Nanobody mutants against bacterial adenylate kinase

An arginine on a helix of bacterial adenylate kinase marks this binding site, its long side chain ending in a positive charge one turn from an aspartate. The site extends over neighbouring helices, a short strand and several loops.

Target sequence: MLTRVVILGLIGAGKGTQAVRVAEERDIVHISTGDMFRAAATAGTELGLRARGYMERGELVPDQVTIDMLLERISEPDAEGGFILDGFPRTGGQAEALERALAERGLGVDVVTRIEVPQEVLLDRIAKRADLEGRTDDRPEVAAERLRVQRTGIEDVARFYGARGVLVVVDGVGSVDEVAARLSEALDRVSPRVETA

Starting nanobody (VHH) sequence: QLQLVESGGGLVQPGGSLRLSCEASGFTFRYSSMGWYRQAPGKQRELVAYITTSRYTDYADSVKGRFTISRDNAKNTVYLQMNSLRPEDTAIYYCAKERDDDGDDGGPYWGKGTPVTVSS

Folding the sequences together gives this model.
């Protein structure tokens, strides 16, 4: 089974939880934004030091630096069977640059899954998280603005991959198991699971 | 409630070994990447080792080859095996849980820490 997957979803959609489930079911690796930042924090390489410099200054890491870090990560033996990207790309420009970089290596994203959840459900989930974790940035008015900003980027990414015929949309309302079953079924239609010899 | 409880620290001679453990509760452990950080007096907290949900591991250059991070999802526990300890490894060691959402507006959740002292 060979799958290169991007998972899309707004804050509160359960994107990370579902990415872990997909990775386990398809025997591929989950690569999150946290992986990129952690790699920068530990790296002794020129690339890692460059990325860390931006992060320590509070600057956005340039898209090409992030893509170069991703390319290094997916070259590891554990990623040879495929991967699911969580948190990147977040803009149309990032998606285009990622596809260009993968194409240079004879690769590409096989499928992009978008978990959709109505905004009122997202806000409710975020509010409950704020109560449990004490986060002020999860207050309803702040969360709504964060969602507004994120939505523009996700729409652009979805448009880019939709034009390439690799986008599938999954209803994210329900239990973790219910959403995982929908996601698994959607992935099977595009990239059927096969037993590896 | 989210809790991270470190144990296994103590006093050890140079060249010795310790195994740190961190028991986690209050969240679904297997959905989170986990890490070990350390902080020496007067210094900034630094990442020591990190293990993802897919068991990919990474280490600070200063500990590569000497430290090993691992996780046991059935026990909700992350470990740090520390071999060939040096005086510069002296610090308070903290277990950390990465946040699951795609916000980067908070750091990881931290445990209380367990002190490690390496001296003669």
């Amino acid at each position: 089974m060979l799958t290169r997957v991007v998972i899309l979803g707004l804050i509160g959609a359960g994107k990370g939880t579902q990415a872990v489930r997909v990775a386990e079911e398809r025997d591929i690796v989950h690569i999150s934004t946290g992986d990129m930042f952690r790699a920068a924090a530990t790296a002794g390489t020129e690339l890692g030091l460059r990325a860390r410099g931006y992060m320590e200054r509070g600057e956005l890491v340039p898209d090409q630096v992030t893509i170069d870090m991703l390319l290094e990560r997916i070259s590891e033996p554990d990623a040879e069977g495929g991967f699911i990207l969580d948190g990147f790309p977040r803009t149309g420009g990032q998606a285009e640059a990622l596809e260009r970089a993968l194409a240079e290596r004879g690769l590409g994203v096989d499928v992009v899954t978008r978990i959709e959840v109505p905004q009122e459900v997202l806000l409710d989930r975020i509010a409950k998280r704020a109560d449990l974790e004490g986060r002020t940035d999860d207050r309803p008015e702040v969360a709504a603005e964060r969602l507004r900003v994120q939505r523009t980027g996700i729409e652009d990414v979805a448009r880019f991959y939709g034009a390439r015929g690799v986008l599938v949309v999954v209803d994210g309302v329900g239990s973790v198991d219910e959403v995982a079953a929908r996601l698994s079924e959607a992935l099977d239609r595009v990239s059927p699971r096969v037993e590896t010899a | 409630q989210l809790q991270l409880v470190e144990s296994g620290g103590g006093l050890v001679q140079p060249g010795g070994s310790l195994r740190l453990s961190c028991e986690a509760s209050g969240f679904t452990f297997r959905y989170s990447s986990m890490g070990w950080y350390r902080q020496a007096p007067g210094k900034q907290r630094e990442l020591v080792a990190y293990i993802t949900t897919s068991r990919y591991t990474d280490y600070a250059d200063s500990v590569k080859g000497r430290f090993t991070i691992s996780r046991d999802n059935a026990k909700n526990t992350v470990y740090l095996q520390m071999n060939s300890l040096r005086p510069e490894d002296t610090a308070i060691y903290y277990c950390a849980k990465e946040r699951d959402d795609d916000g980067d507006d908070g750091g990881p959740y931290w445990g209380k820490g367990t002190p490690v002292t390496v001296s003669s």

All structures and binding effects here are computed, and however reasonable they look, none has been measured. Residues are numbered sequentially along each chain, not by an antibody scheme. Every mutation is made in the nanobody, on the best design so far, called the parent.

1. Y31L, in CDR1, reduces predicted binding. The parent's Tyr31 lies against target Thr17, Val20 and Arg21, whereas the mutant cannot be placed on the target with confidence. Leucine is still hydrophobic, but probably covers this helix less well than a broad ring. The parent stays.

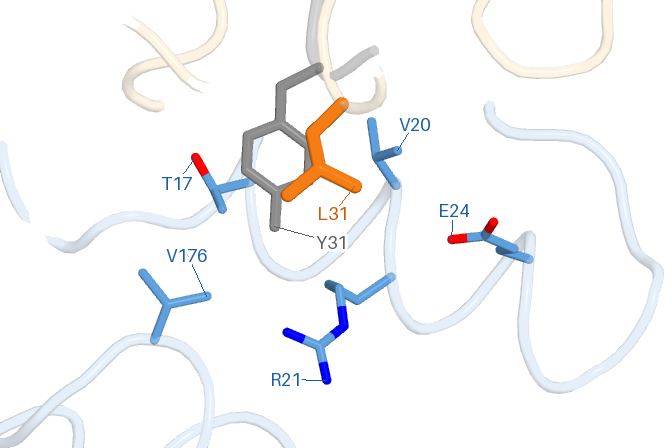
Y31L beside target Thr17, Val20 and Arg21, with the old side chain in gray, the new one in orange and target residues in blue. Here and below, any dashes link polar atoms that lie close in one sampled model; only those that persist from model to model count as bonds in the text.

2. Predicted binding is reduced by Y50E, in CDR2. Tyr50 rests against target Arg38, and with glutamate there is no reliable model of the complex. An acid could in principle pair with the arginine, so the result suggests that nonpolar bulk matters more here than opposite charge. Tyr50 is kept.

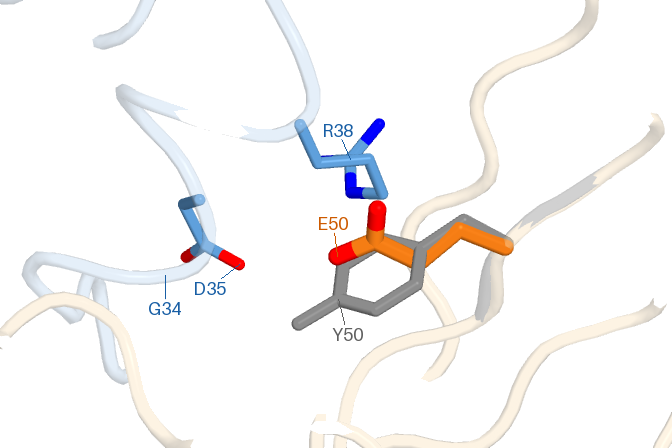
Y50E laid onto the parent's pose, with target Gly34, Asp35 and Arg38.

3. With R30L, in CDR1, predicted binding falls. Arg30 forms a salt bridge with target Glu24, though it also sits near the positive charge of target Arg21. Leucine removes both the attraction and the repulsion, and the mutant's placement is uncertain. The bridge seems worth its cost, and the parent stands.

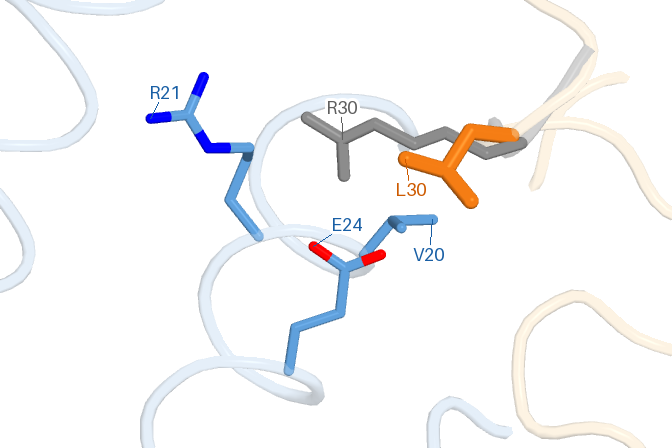
R30L overlaid on the parent's pose, near target Val20, Arg21 and Glu24.

4. The CDR2 mutation T53I reduces predicted binding and is dropped. Thr53 touches target Val20 and hydrogen bonds to target His30, while the mutant has no dependable pose. Isoleucine keeps the branched shape but is larger and has no hydroxyl, so a small polar group appears to suit this spot.

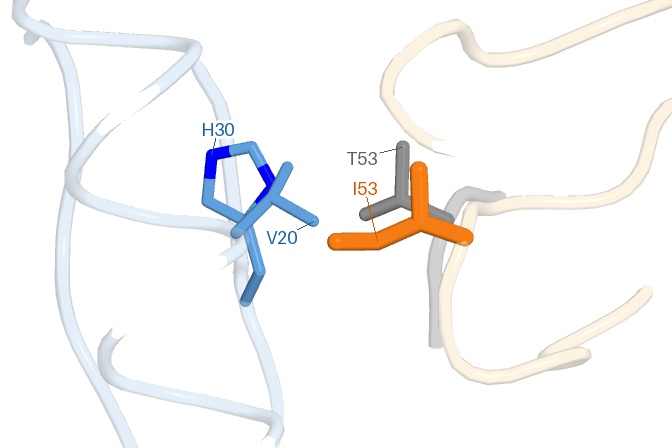
T53I set on the parent's pose, with target Val20 and His30.

5. S54Y, next along CDR2, lowers predicted binding. Ser54 fits against target Val29 and hydrogen bonds to the backbone of target His30. No trustworthy complex emerges with tyrosine, whose ring may be too large for such a close approach to the strand. Serine stays.

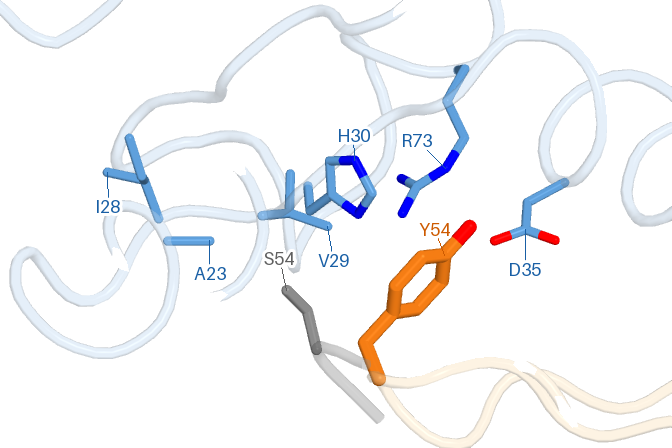
S54Y among target Ile28, Val29, His30 and Arg73.

6. Predicted binding drops with Y56F, also in CDR2. Tyr56 leans on target Arg73 and Glu76, and the mutant's position on the target is unresolved. Only the hydroxyl is removed, which suggests that the ring needs a polar tip among these charged side chains. The parent is retained.

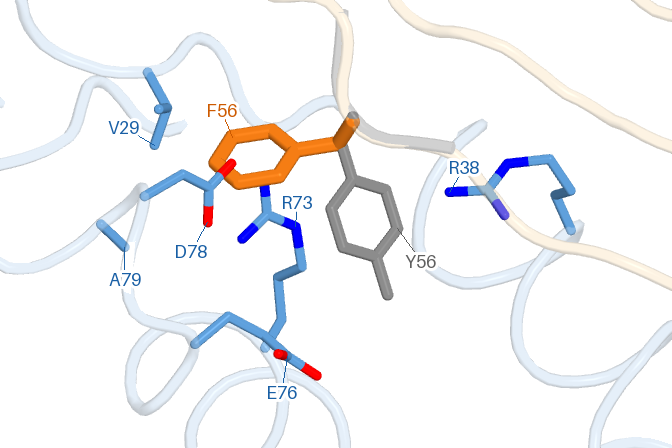
Y56F superposed on the parent's pose, near target Arg73, Glu76 and Asp78.

7. Y50T reduces predicted binding. The contact between Tyr50 and target Arg38 gives way to a model too uncertain to read. Threonine is probably too short to cover the arginine, and like glutamate it offers little nonpolar surface. The mutation is not kept.

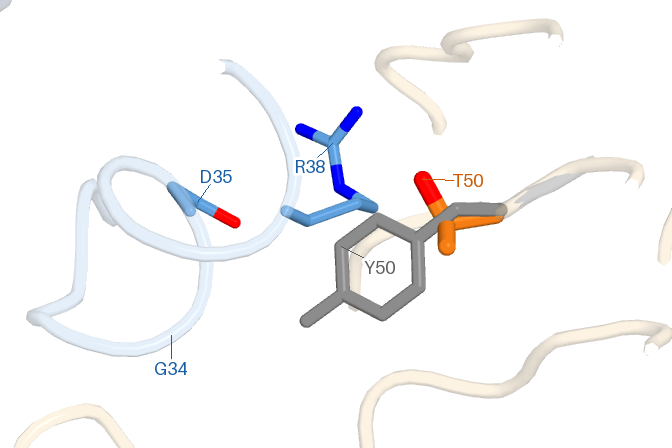
Y50T placed on the parent's pose, with target Gly34, Asp35 and Arg38.

8. For R30Y, predicted binding is reduced, and Arg30 remains. Tyrosine cannot reproduce the salt bridge to target Glu24, and the mutant finds no convincing pose. With both an aliphatic and an aromatic replacement doing worse, positive charge is the likely requirement.

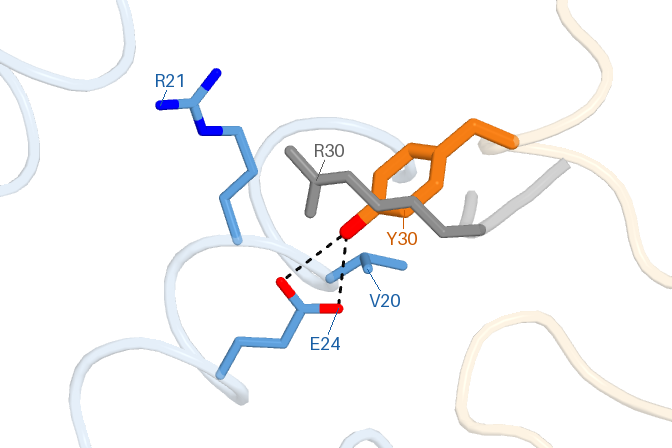
R30Y next to target Val20, Arg21 and Glu24.

9. S54G weakens predicted binding and is set aside. Glycine has no side chain to take over serine's contacts at target Val29 and His30, and the binding geometry becomes uncertain. Crowding cannot explain this result, so the missing hydroxyl or a more flexible loop may be responsible.

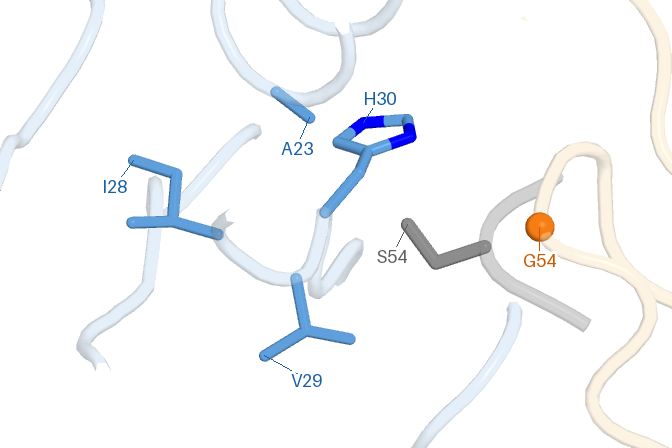
S54G with target Ala23, Ile28, Val29 and His30.

10. Predicted binding is reduced with S54K. Serine's close fit to the backbone of target His30 is replaced by a poorly defined complex. Aromatic, minimal and long charged replacements all fare worse, pointing to a need for a short hydrogen-bonding side chain. The parent keeps Ser54.

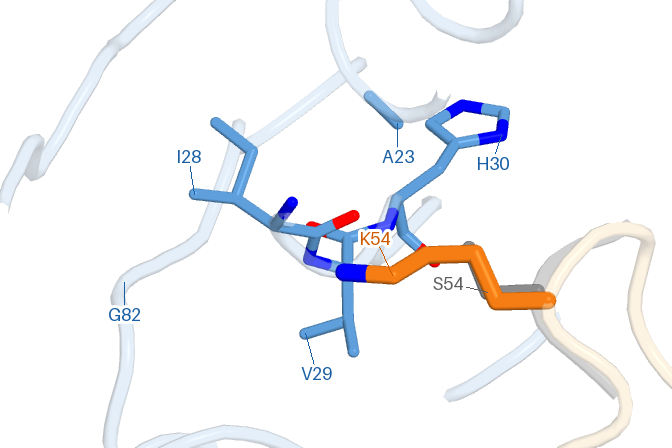
S54K laid over the parent's pose, beside target Ile28, Val29 and His30.

11. R99P, in CDR3, reduces predicted binding. Arg99 sits close to target Arg135, a pairing of like charges, yet the proline mutant cannot be reliably positioned. Proline restricts the backbone and may distort the loop enough to outweigh any relief from repulsion. The starting design remains the parent.

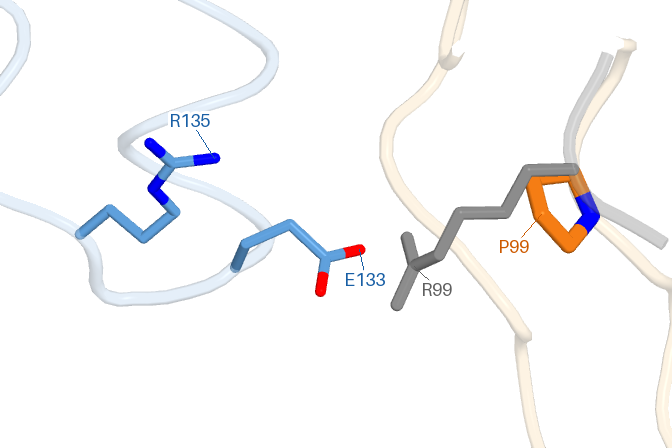
R99P near target Glu133 and Arg135.

12. D58A, in CDR2, greatly improves predicted binding. Asp58 hydrogen bonds to target Thr42, which alanine only grazes. Elsewhere, nanobody Tyr56 gains a hydrogen bond to target Glu76, and nanobody Asp105 loses its salt bridge with target Arg135. A carboxylate is costly to strip of water, and its bond to a neutral threonine may not repay that cost. This mutant becomes the parent.

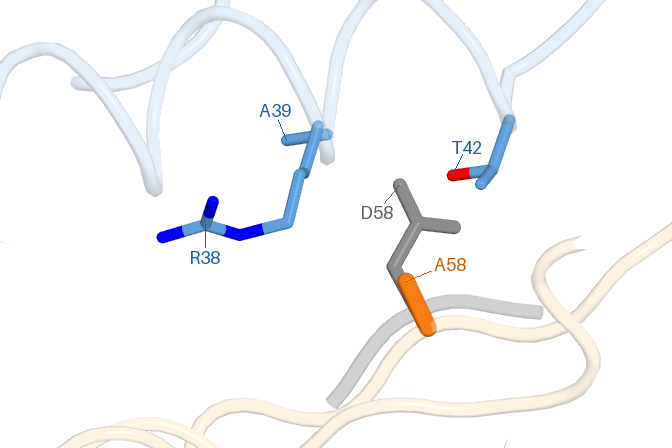
D58A alongside target Arg38, Ala39 and Thr42.

13. With S33N, in CDR1, predicted binding is sharply reduced. Ser33 hydrogen bonds to target Asp35, and asparagine keeps that bond while pressing against the same residue. However, nanobody Tyr50 loses its packing on target Arg38, as does nanobody Thr52 on target Asp35. The larger side chain seems to wedge its neighbours away from the helix, and it is not carried forward.

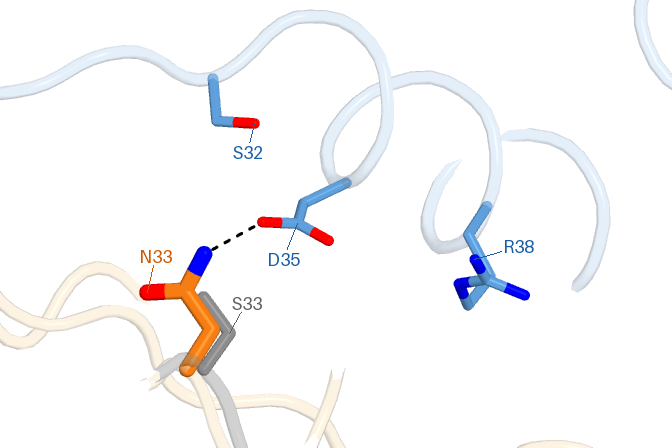
S33N with target Ser32, Asp35 and Arg38.

14. Predicted binding is improved by E98F, in CDR3. Glu98 both lies against target Arg38 and forms a salt bridge with it, while phenylalanine keeps only the packing. An aromatic face can sit favourably against arginine and is easier to bury than an acid, which may more than cover the lost bridge. E98F joins D58A in the parent.

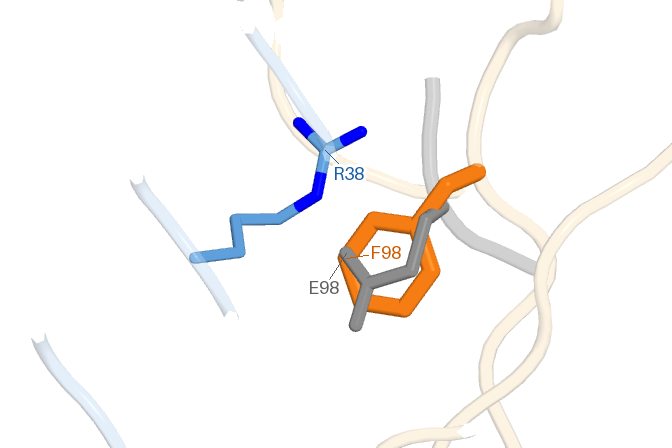
E98F beside target Arg38.

15. Y59T, in CDR2, leaves predicted binding essentially unchanged. Tyrosine and threonine alike only skim target Thr42 and Ala43, so this position appears peripheral. Nanobody Ala58 gains packing against target Thr42, without evident benefit. The parent keeps Tyr59.

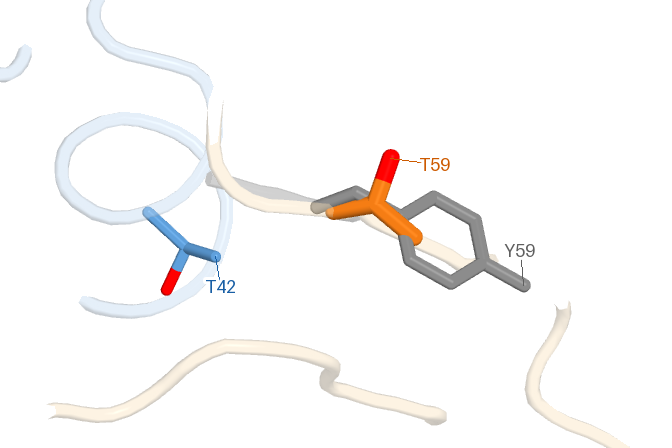
Y59T near target Thr42.

16. Y50L improves predicted binding. In the current parent, Tyr50 hydrogen bonds to target Asp35 and Arg38 and packs against both, as well as target Ala39. Leucine retains only the packing on Arg38 and Ala39, and nanobody Tyr56 no longer rests on that alanine. These losses do not explain the gain. Leucine may supply the nonpolar bulk that glutamate and threonine lack while fitting more easily than tyrosine, although those mutants come from a different parent. Y50L is carried forward.

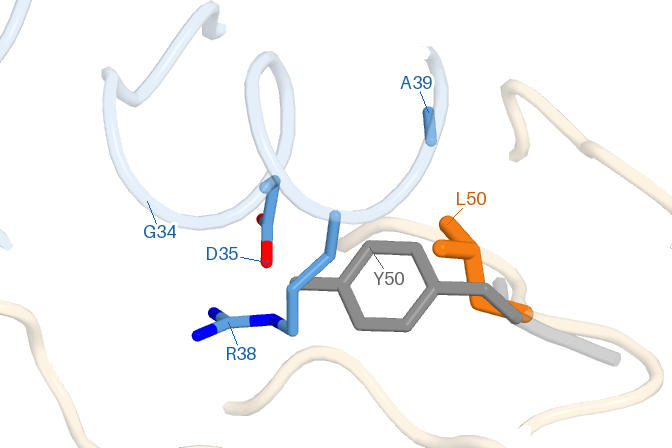
Y50L with target Gly34, Asp35, Arg38 and Ala39.

17. Predicted binding is about the same with R99S. Arg99 touches target Arg135 despite their shared charge, whereas serine scarcely reaches target Arg38 or Arg135. Lost packing and relieved repulsion may cancel, which would fit a backbone effect in the earlier proline mutant. Arg99 stays.

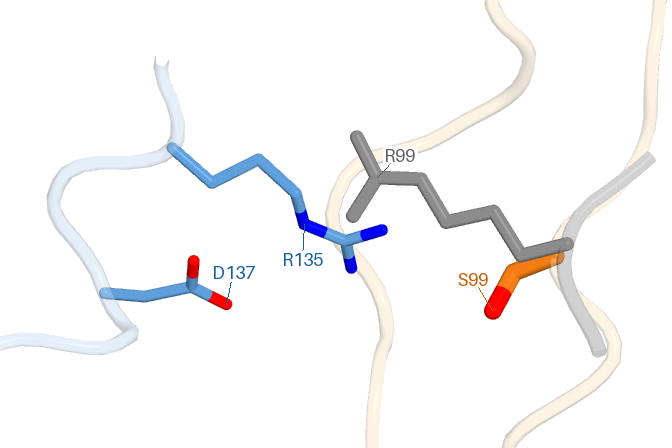
R99S near target Arg135 and Asp137.

18. G103F, in CDR3, makes no clear difference to predicted binding. Gly103 has only glancing contact with the target, while phenylalanine settles against target Ile11, Ile126, Arg129 and Arg135. Nanobody Asp105 also regains its salt bridge with target Arg135. The contacts do not show why this brings no gain, and the mutation is not kept.

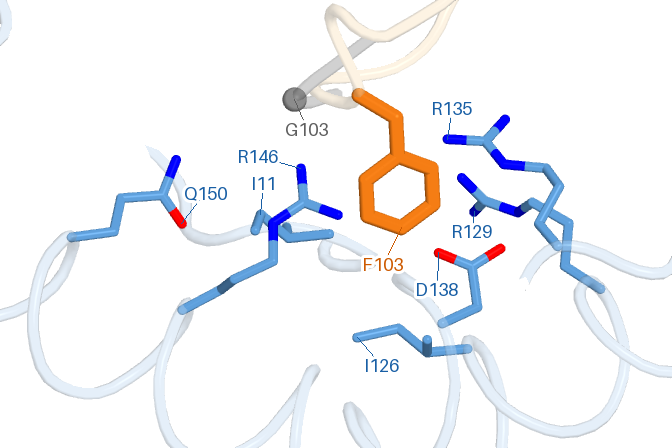
G103F among target Ile11, Ile126, Arg129 and Arg135.

The best design overall is mutant 16, which carries Y50L, D58A and E98F. Its predicted binding is greatly improved over the start, and its interface is modelled with confidence.

Final sequence: QLQLVESGGGLVQPGGSLRLSCEASGFTFRYSSMGWYRQAPGKQRELVALITTSRYTAYADSVKGRFTISRDNAKNTVYLQMNSLRPEDTAIYYCAKFRDDDGDDGGPYWGKGTPVTVSS

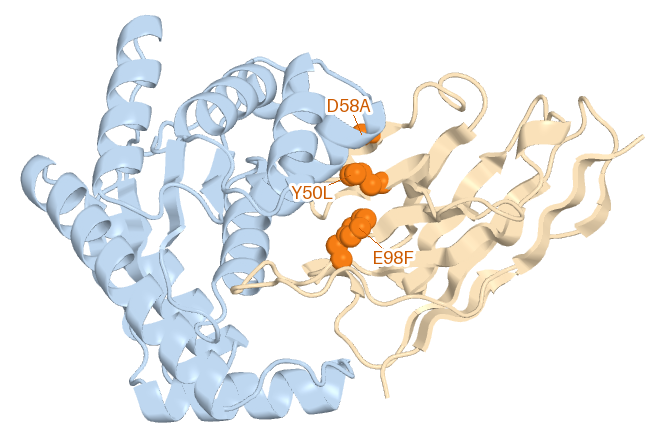
The whole final complex, with the target in pale blue, the nanobody in pale orange and the side chains changed by Y50L, D58A and E98F as orange spheres.

On the target helix running from Asp35 to Thr42, the predictions favor uncharged nanobody side chains of well-matched size. Phe98 and Leu50 give target Arg38 aromatic and aliphatic cover, the small Ala58 lies against target Ala39, and Ser33 offers target Asp35 a compact hydrogen-bond partner. Across the rest of the site, they favor a positive charge at nanobody position 30 for target Glu24, a broad ring at 31 over target Thr17, Val20 and Arg21, small hydroxyl residues at 53 and 54 beside target His30, and tyrosine at 56 against target Arg73 and Glu76. The reasons for this second group are less certain, because its mutants yield no reliable structures.

The changes to avoid in the nanobody are acids at 50, 58 and 98, despite the nearby target arginine, along with threonine at 50, extra bulk at 33 or 54, loss of the hydroxyl at 53, 54 or 56, and proline at 99. Positions 59 and 103 tolerate the replacements tried without a predicted gain. Overall, the models favor a close nonpolar fit around target Arg38, with the surrounding polar anchors left intact.